Biochemist: What is the target, and where does the binder sit?

Structural biologist: It is an insect acylphosphatase. Two helices of a 91-residue minibinder lie against a site made of target helices and neighbouring loops.

Biochemist: The target sequence is: MGTEDPNTLSSVEFEVYGQVQGCYFTKYCKELAEQLNIGGWVKNTKKGTIVGKIQGTKVSMDHMVDWLSTTGSPGCKIEKCDLTNWEYLVRPDYRDFSIRF

The binder, where every replacement falls, starts as: SEENLSEEERHELAWRLMEALRKAGRKMLRRGMSRARVRSLSREVFFEIITLLKKGKLSRRAFKRALRRKARRSPRGRRFFEEVLREVEGQ

In silico complex, binder last:
Amino acid sequence: MGTEDPNTLSSVEFEVYGQVQGCYFTKYCKELAEQLNIGGWVKNTKKGTIVGKIQGTKVSMDHMVDWLSTTGSPGCKIEKCDLTNWEYLVRPDYRDFSIRF
Amino acid sequence: SEENLSEEERHELAWRLMEALRKAGRKMLRRGMSRARVRSLSREVFFEIITLLKKGKLSRRAFKRALRRKARRSPRGRRFFEEVLREVEGQ
Repeated sequence: MGTEDPNTLSSVEFEVYGQVQGCYFTKYCKELAEQLNIGGWVKNTKKGTIVGKIQGTKVSMDHMVDWLSTTGSPGCKIEKCDLTNWEYLVRPDYRDFSIRF
Repeated sequence: SEENLSEEERHELAWRLMEALRKAGRKMLRRGMSRARVRSLSREVFFEIITLLKKGKLSRRAFKRALRRKARRSPRGRRFFEEVLREVEGQ
């Protein structure tokens, strides 16, 4: 049988490198998170990257990670996306998804 | 016209269309569509918006045309795509 419950909640932190600021990345990120019912947050960093934390079910997280790693906002160029601190959750830590400054 | 939008205007349109998508998704959830299905269909529409935007072809007309095509080709997604169309037309 399948090895994981599709309703399993997980959490990951991310950092996106590349030409990723100045292209509305955080706003498109928030819009996608809203569509996927993903909680967490995202922000621009001083060194020119986008960082954040996302939490959700497997299908939602797979879609979000794929977008963060391969697509991003229109006009950006992603060089890499680092994922750290994967963990399974019993319940979500966030009610919504926010842009931090 | 929408076909002559600047790049900035296309981004603003994209965000308004994503708001319509979000509203349609919430409405379909209230009407009993599963969360998994709403997420899958929402991602399809989100990527359509992104695709049109990357190609420099995003307009309300082009987006509505794309969604009508999706509705014709996917009976299982038709109700969702039609609800998105209703939300767009209510803007």

Structural biologist: All structures here, and all judgments that binding rises, falls or holds, are computed rather than measured. Each variant is compared with the parent sequence, meaning the best design so far.

Biochemist: How does arginine in place of Ala36 stack up against the parent sequence?

Structural biologist: Behind it in predicted binding. Ala36, on the second helix, has no steady target contact, so contacts don't explain why the variant lacks a reliable pose.

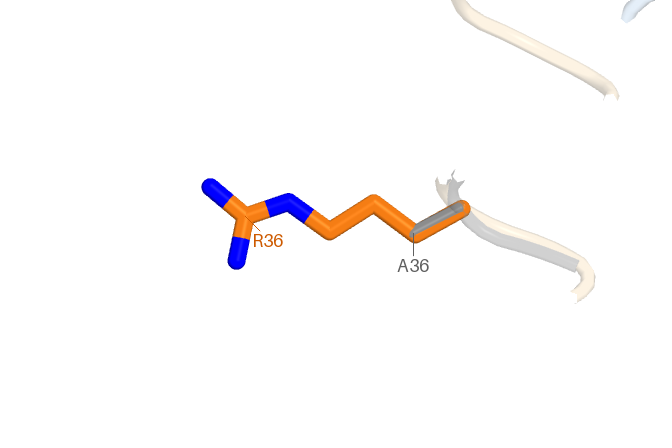
Arginine (orange) in place of Ala36 (gray), overlaid on the parent's pose, with no target residue (otherwise blue) close enough to draw. The close-ups each come from a single predicted structure, whose polar contacts are dashed; the text goes by what most predictions agree on, which may be fewer bonds.

Biochemist: Does valine in place of His11 leave binding unchanged?

Structural biologist: No, predicted binding goes down. His11, on the first helix, rests against the target's Tyr24, Tyr28 and Pro74 and hydrogen-bonds to Tyr28. Valine's side chain cannot form that bond, and the variant has no dependable placement.

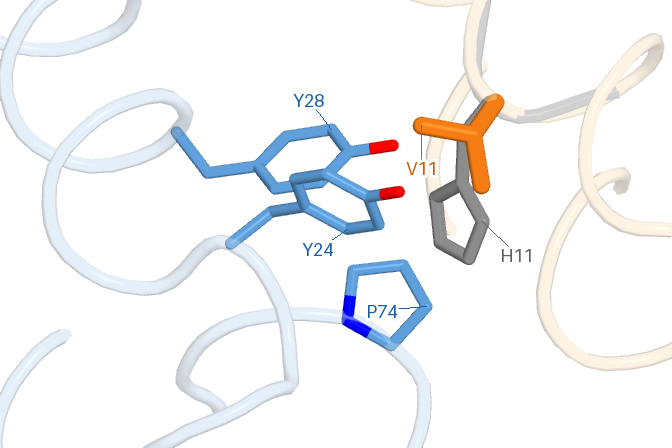
Valine in place of His11, overlaid on the parent's pose, with target Tyr24, Tyr28 and Pro74.

Biochemist: Does lysine in place of Trp15 reduce affinity?

Structural biologist: Yes, computed affinity decreases. This first-helix tryptophan lies against the target's Tyr24, Lys27 and Tyr28. With lysine the pose is uncertain, perhaps because a ring gives way to a positive charge beside Lys27.

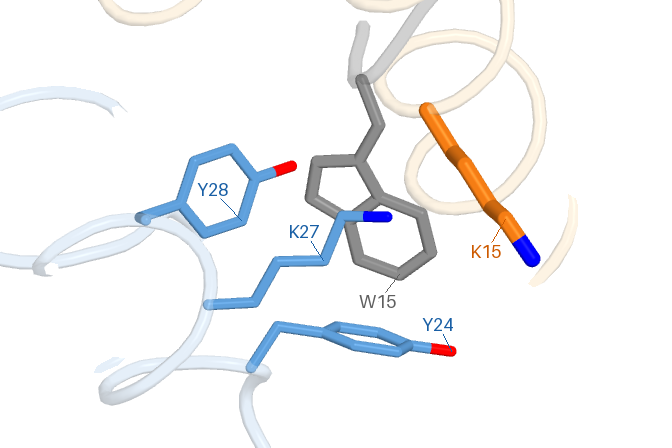
Lysine in place of Trp15, with target Tyr24, Lys27 and Tyr28.

Biochemist: Would I regret ordering serine in place of Glu8?

Structural biologist: Probably; modelled binding gets worse. Glu8 hydrogen-bonds from the first helix to the target's Tyr24. Serine may be too short to reach, though no trustworthy pose emerges.

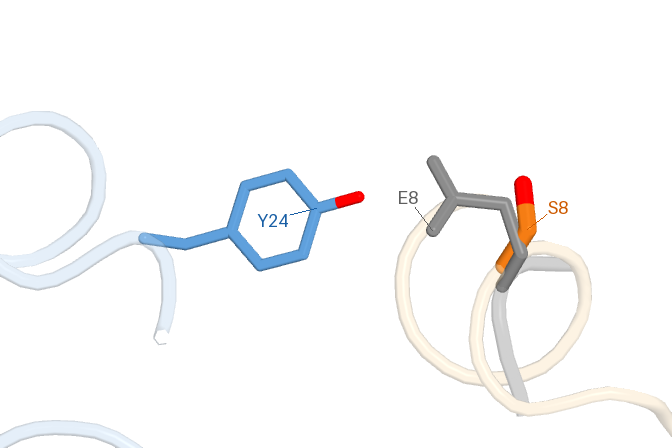
Serine in place of Glu8, with target Tyr24.

Biochemist: Tell me whether asparagine in place of His11 affects binding.

Structural biologist: It seems to: predicted binding weakens, and the pose is unresolved. Asparagine can hydrogen-bond, but probably cannot match the ring's fit against the target's tyrosines.

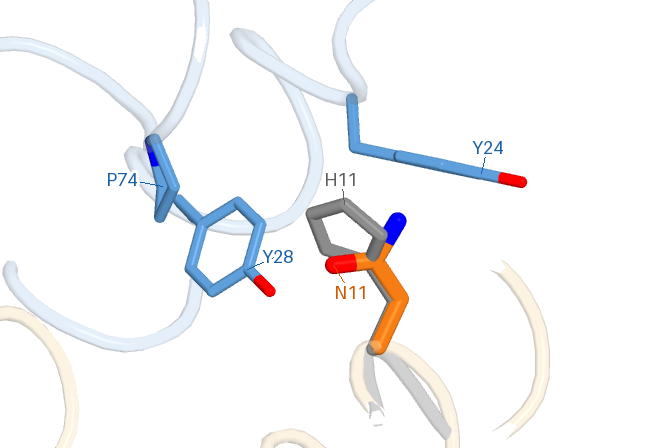
Asparagine in place of His11, overlaid on the parent's pose, with target Tyr24, Tyr28 and Pro74.

Biochemist: Is binding worse or better with tyrosine in place of Trp15?

Structural biologist: Worse, as modelled. Without a reliable pose, I can't tell which of tryptophan's contacts survive, but being aromatic is apparently not enough.

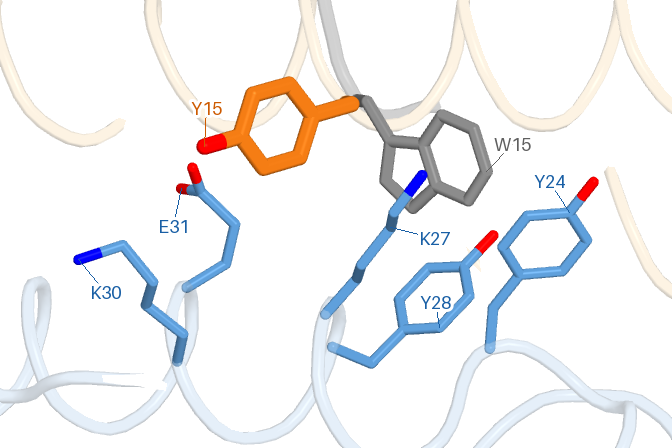
Tyrosine in place of Trp15, with target Tyr24, Lys27, Tyr28, Lys30 and Glu31.

Biochemist: How does phenylalanine in place of Trp15 compare with the parent sequence?

Structural biologist: Ahead of it in predicted binding, so Phe15 is carried forward. It keeps the contacts with the target's Tyr24, Lys27 and Tyr28 and adds Glu31. A compact, wholly nonpolar ring may fit best among those tyrosines and the carbon stems of the charged residues.

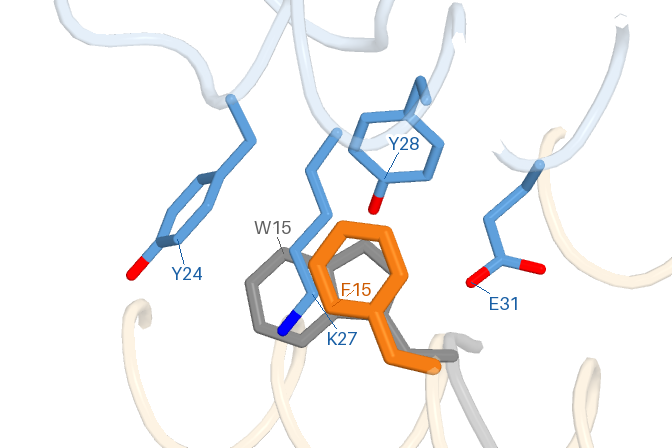
Phenylalanine in place of Trp15, with target Tyr24, Lys27, Tyr28 and Glu31.

Biochemist: Does tyrosine in place of Arg22 leave binding as it is?

Structural biologist: No, computed binding drops. Arg22, on the first helix, forms a salt bridge with the target's Glu31, whereas tyrosine only grazes the target's Gln35. Losing the charge pair is the likely cost.

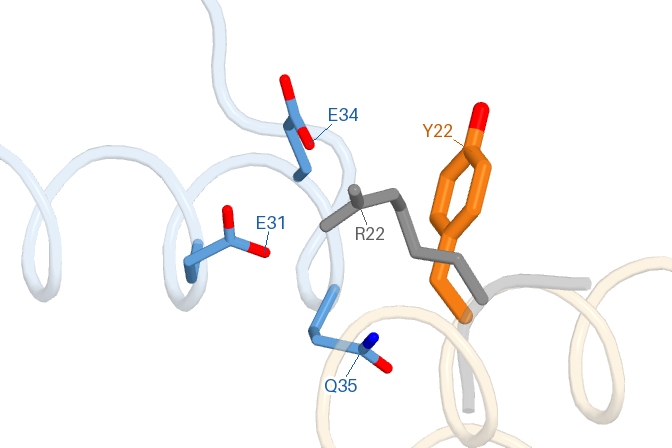
Tyrosine in place of Arg22, with target Glu31, Glu34 and Gln35.

Biochemist: Does histidine in place of Leu53 lower affinity?

Structural biologist: No, predicted affinity rises greatly, and His53 joins the parent sequence. At this second-helix position, leucine touches the target's Tyr28 and Pro74, histidine only Pro74. Among other shifts, the binder's Glu8 now nestles against target Tyr24, and its Ala14 against target Tyr28. The gain may therefore come from the first helix seating more closely.

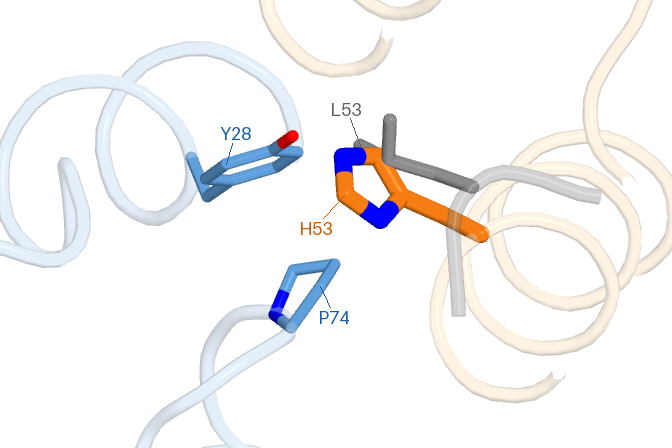
Histidine in place of Leu53, with target Tyr28 and Pro74.

Biochemist: Is isoleucine in place of Ala14 something I'd regret ordering?

Structural biologist: Probably; expected binding gets far worse, with no convincing pose. Alanine's methyl group sits against the target's Tyr28, where a bulky, branched side chain plausibly pushes the surfaces apart.

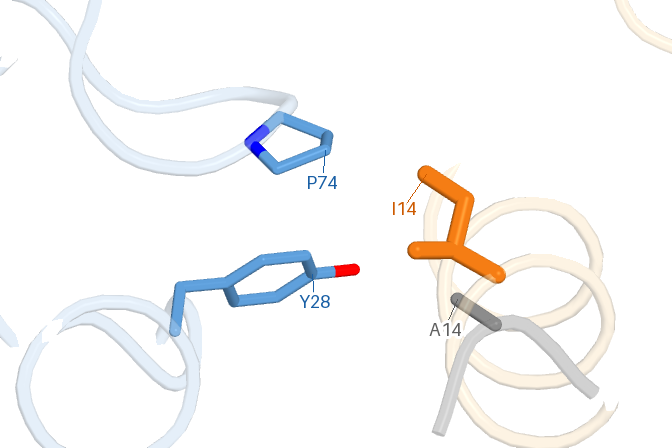
Isoleucine in place of Ala14, with target Tyr28 and Pro74.

Biochemist: Tell me whether glycine in place of Phe15 matters.

Structural biologist: It seems to: modelled binding weakens sharply. The ring's broad contact shrinks to a faint touch on the target's Lys27. Glycine probably leaves a hollow, and it also tends to destabilize helices.

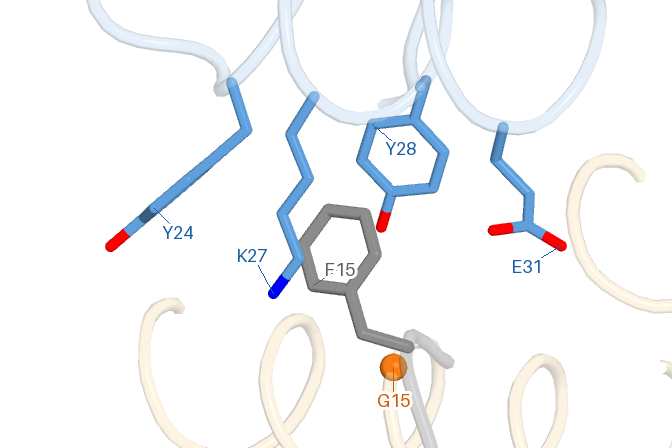
Glycine in place of Phe15, with target Tyr24, Lys27, Tyr28 and Glu31.

Biochemist: Is binding worse or better with lysine in place of Phe15?

Structural biologist: Far worse, by prediction, and the binder cannot be placed reliably. A flexible, charged chain again seems a poor substitute for a ring against the target's tyrosines and Lys27.

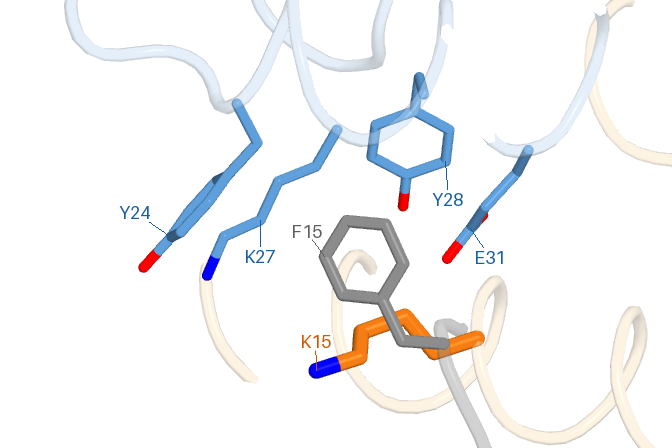
Lysine in place of Phe15, with target Tyr24, Lys27, Tyr28 and Glu31.

Biochemist: How does alanine in place of His11 stack up?

Structural biologist: Far behind in computed binding, with an uncertain pose. In the parent sequence, His11 leans on the target's Tyr24 and Tyr28 and hydrogen-bonds to the latter. Alanine presumably gives up both roles.

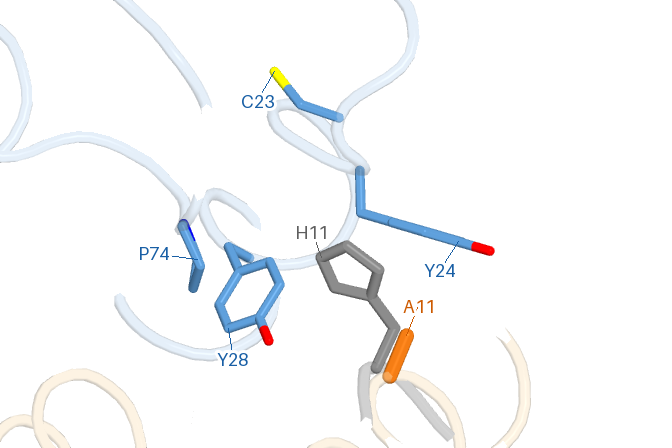
Alanine in place of His11, with target Cys23, Tyr24, Tyr28 and Pro74.

Biochemist: Does leucine in place of His11 leave binding unchanged?

Structural biologist: No, predicted binding falls steeply, and no clear pose forms. Leucine approaches histidine's size but is neither flat nor polar, suggesting that bulk alone does not satisfy the target's tyrosines.

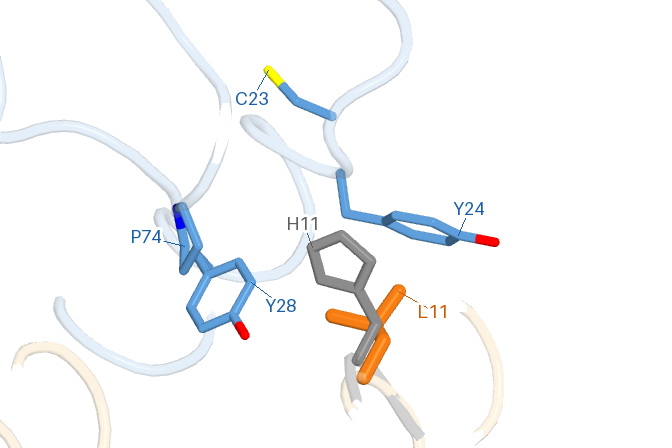
Leucine in place of His11, with target Cys23, Tyr24, Tyr28 and Pro74.

Biochemist: Does methionine in place of His11 reduce affinity?

Structural biologist: Yes, modelled affinity decreases greatly, leaving the pose in doubt. Methionine can adapt its shape, but is unlikely to reproduce the hydrogen bond to the target's Tyr28. The position appears to need a ring and a polar group together.

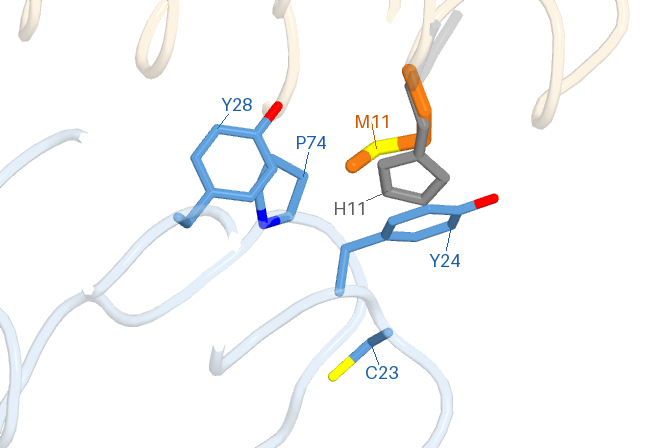
Methionine in place of His11, with target Cys23, Tyr24, Tyr28 and Pro74.

Biochemist: Would I regret ordering glutamate in place of Arg39?

Structural biologist: No, predicted binding improves, and Glu39 enters the parent sequence. From the second helix, arginine rests on the target's Leu36, while glutamate merely brushes Gln35, Leu36, Asn37 and Ser60. The binder's His11 regains contact with target Pro74, and its Phe47 leaves target Thr71. These contacts don't readily explain the gain; relief of crowded positive charge on this arginine-rich helix is one possibility.

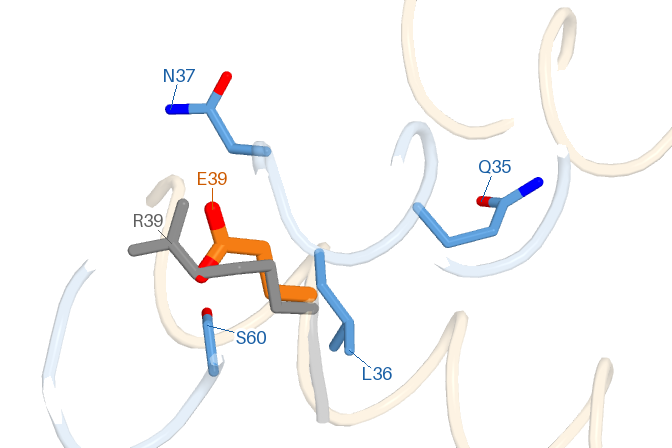
Glutamate in place of Arg39, with target Gln35, Leu36, Asn37 and Ser60.

Biochemist: Tell me whether leucine in place of Glu7 affects binding.

Structural biologist: It doesn't appear to: computed binding is about the same, so Glu7 stays. Neither side chain at this first-helix position engages the target consistently.

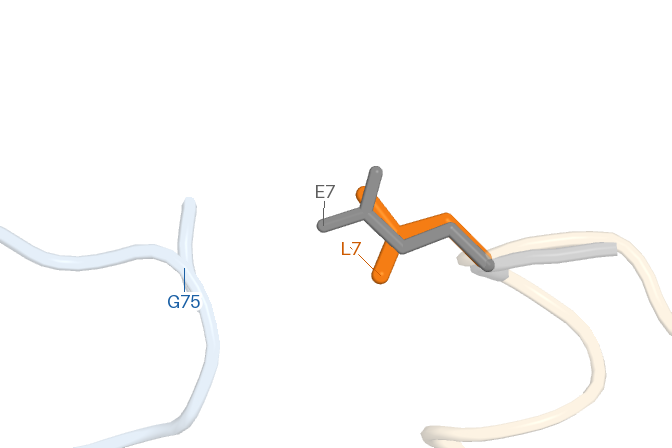
Leucine in place of Glu7, with target Gly75.

Biochemist: Is binding worse or better with lysine in place of Glu39?

Structural biologist: Worse, as predicted. Yet lysine lies against the target's Leu36 and hydrogen-bonds to its Ser60, both of which glutamate only skims, and the binder's Phe47 returns to target Thr71. Since arginine also trails glutamate, charge may matter more here than contact.

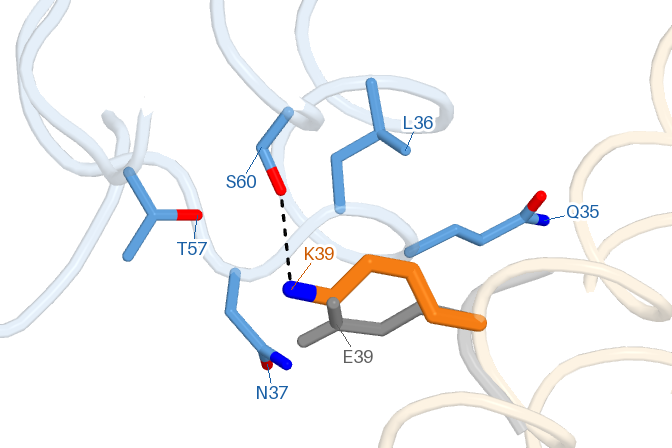
Lysine in place of Glu39, with target Gln35, Leu36, Asn37, Thr57 and Ser60.

Biochemist: How does tyrosine in place of Phe15 fare against the parent sequence?

Structural biologist: Far behind it in modelled binding. Tyrosine keeps the target's Tyr24, Lys27 and Tyr28 but loses Glu31. The binder's Glu8 no longer lies snugly against target Tyr24, although its Phe47 regains target Thr71. The extra hydroxyl may be hard to accommodate, nudging the first helix out of position.

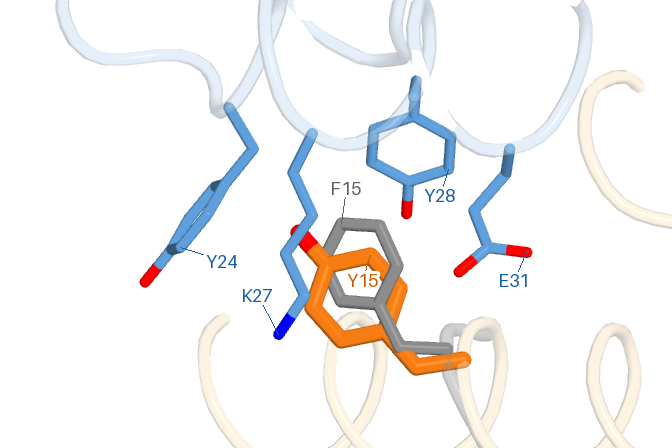
Tyrosine in place of Phe15, with target Tyr24, Lys27, Tyr28 and Glu31.

Biochemist: Which design ranks highest overall?

Structural biologist: The one with Phe15, Glu39 and His53, which has a confidently modelled interface and is predicted to bind far better than the start. Its sequence is: SEENLSEEERHELAFRLMEALRKAGRKMLRRGMSRARVESLSREVFFEIITLHKKGKLSRRAFKRALRRKARRSPRGRRFFEEVLREVEGQ

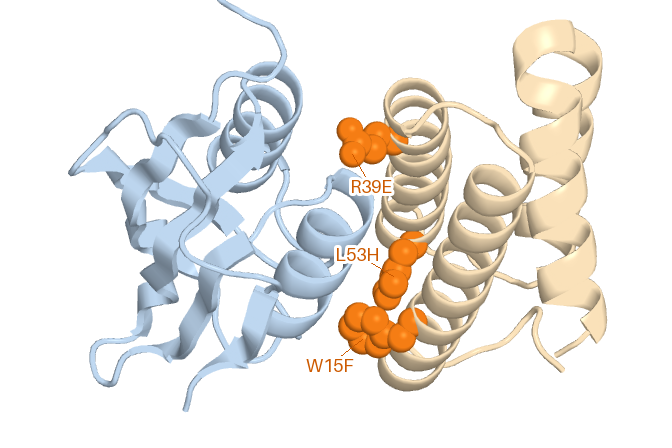
The final complex, with the target pale blue, the binder pale orange and side chains that differ from the start as orange spheres.

Biochemist: So what does this target want from a binder?

Structural biologist: The predictions favor a close fit around the target's Tyr24 and Tyr28. On the binder's first helix, that means hydrogen bonds from Glu8 and the His11 ring, a small residue at 14 and phenylalanine at 15. Further along, Arg22 pairs with the target's Glu31 and Glu34.

On the second helix, they favor histidine at 53, beside target Pro74, and glutamate over a positive residue at 39. The binder's Phe46 and Ile50 add nonpolar contact, the former with target Leu32 and Trp67 and the latter with target Tyr28 and Pro74, though no variant tests either.

They argue against replacing the binder's His11, shortening Glu8, adding bulk at 14, breaking the Arg22 salt bridges or putting arginine at 36. At 15 they disfavor glycine and lysine, and even phenylalanine's aromatic relatives, tyrosine and tryptophan.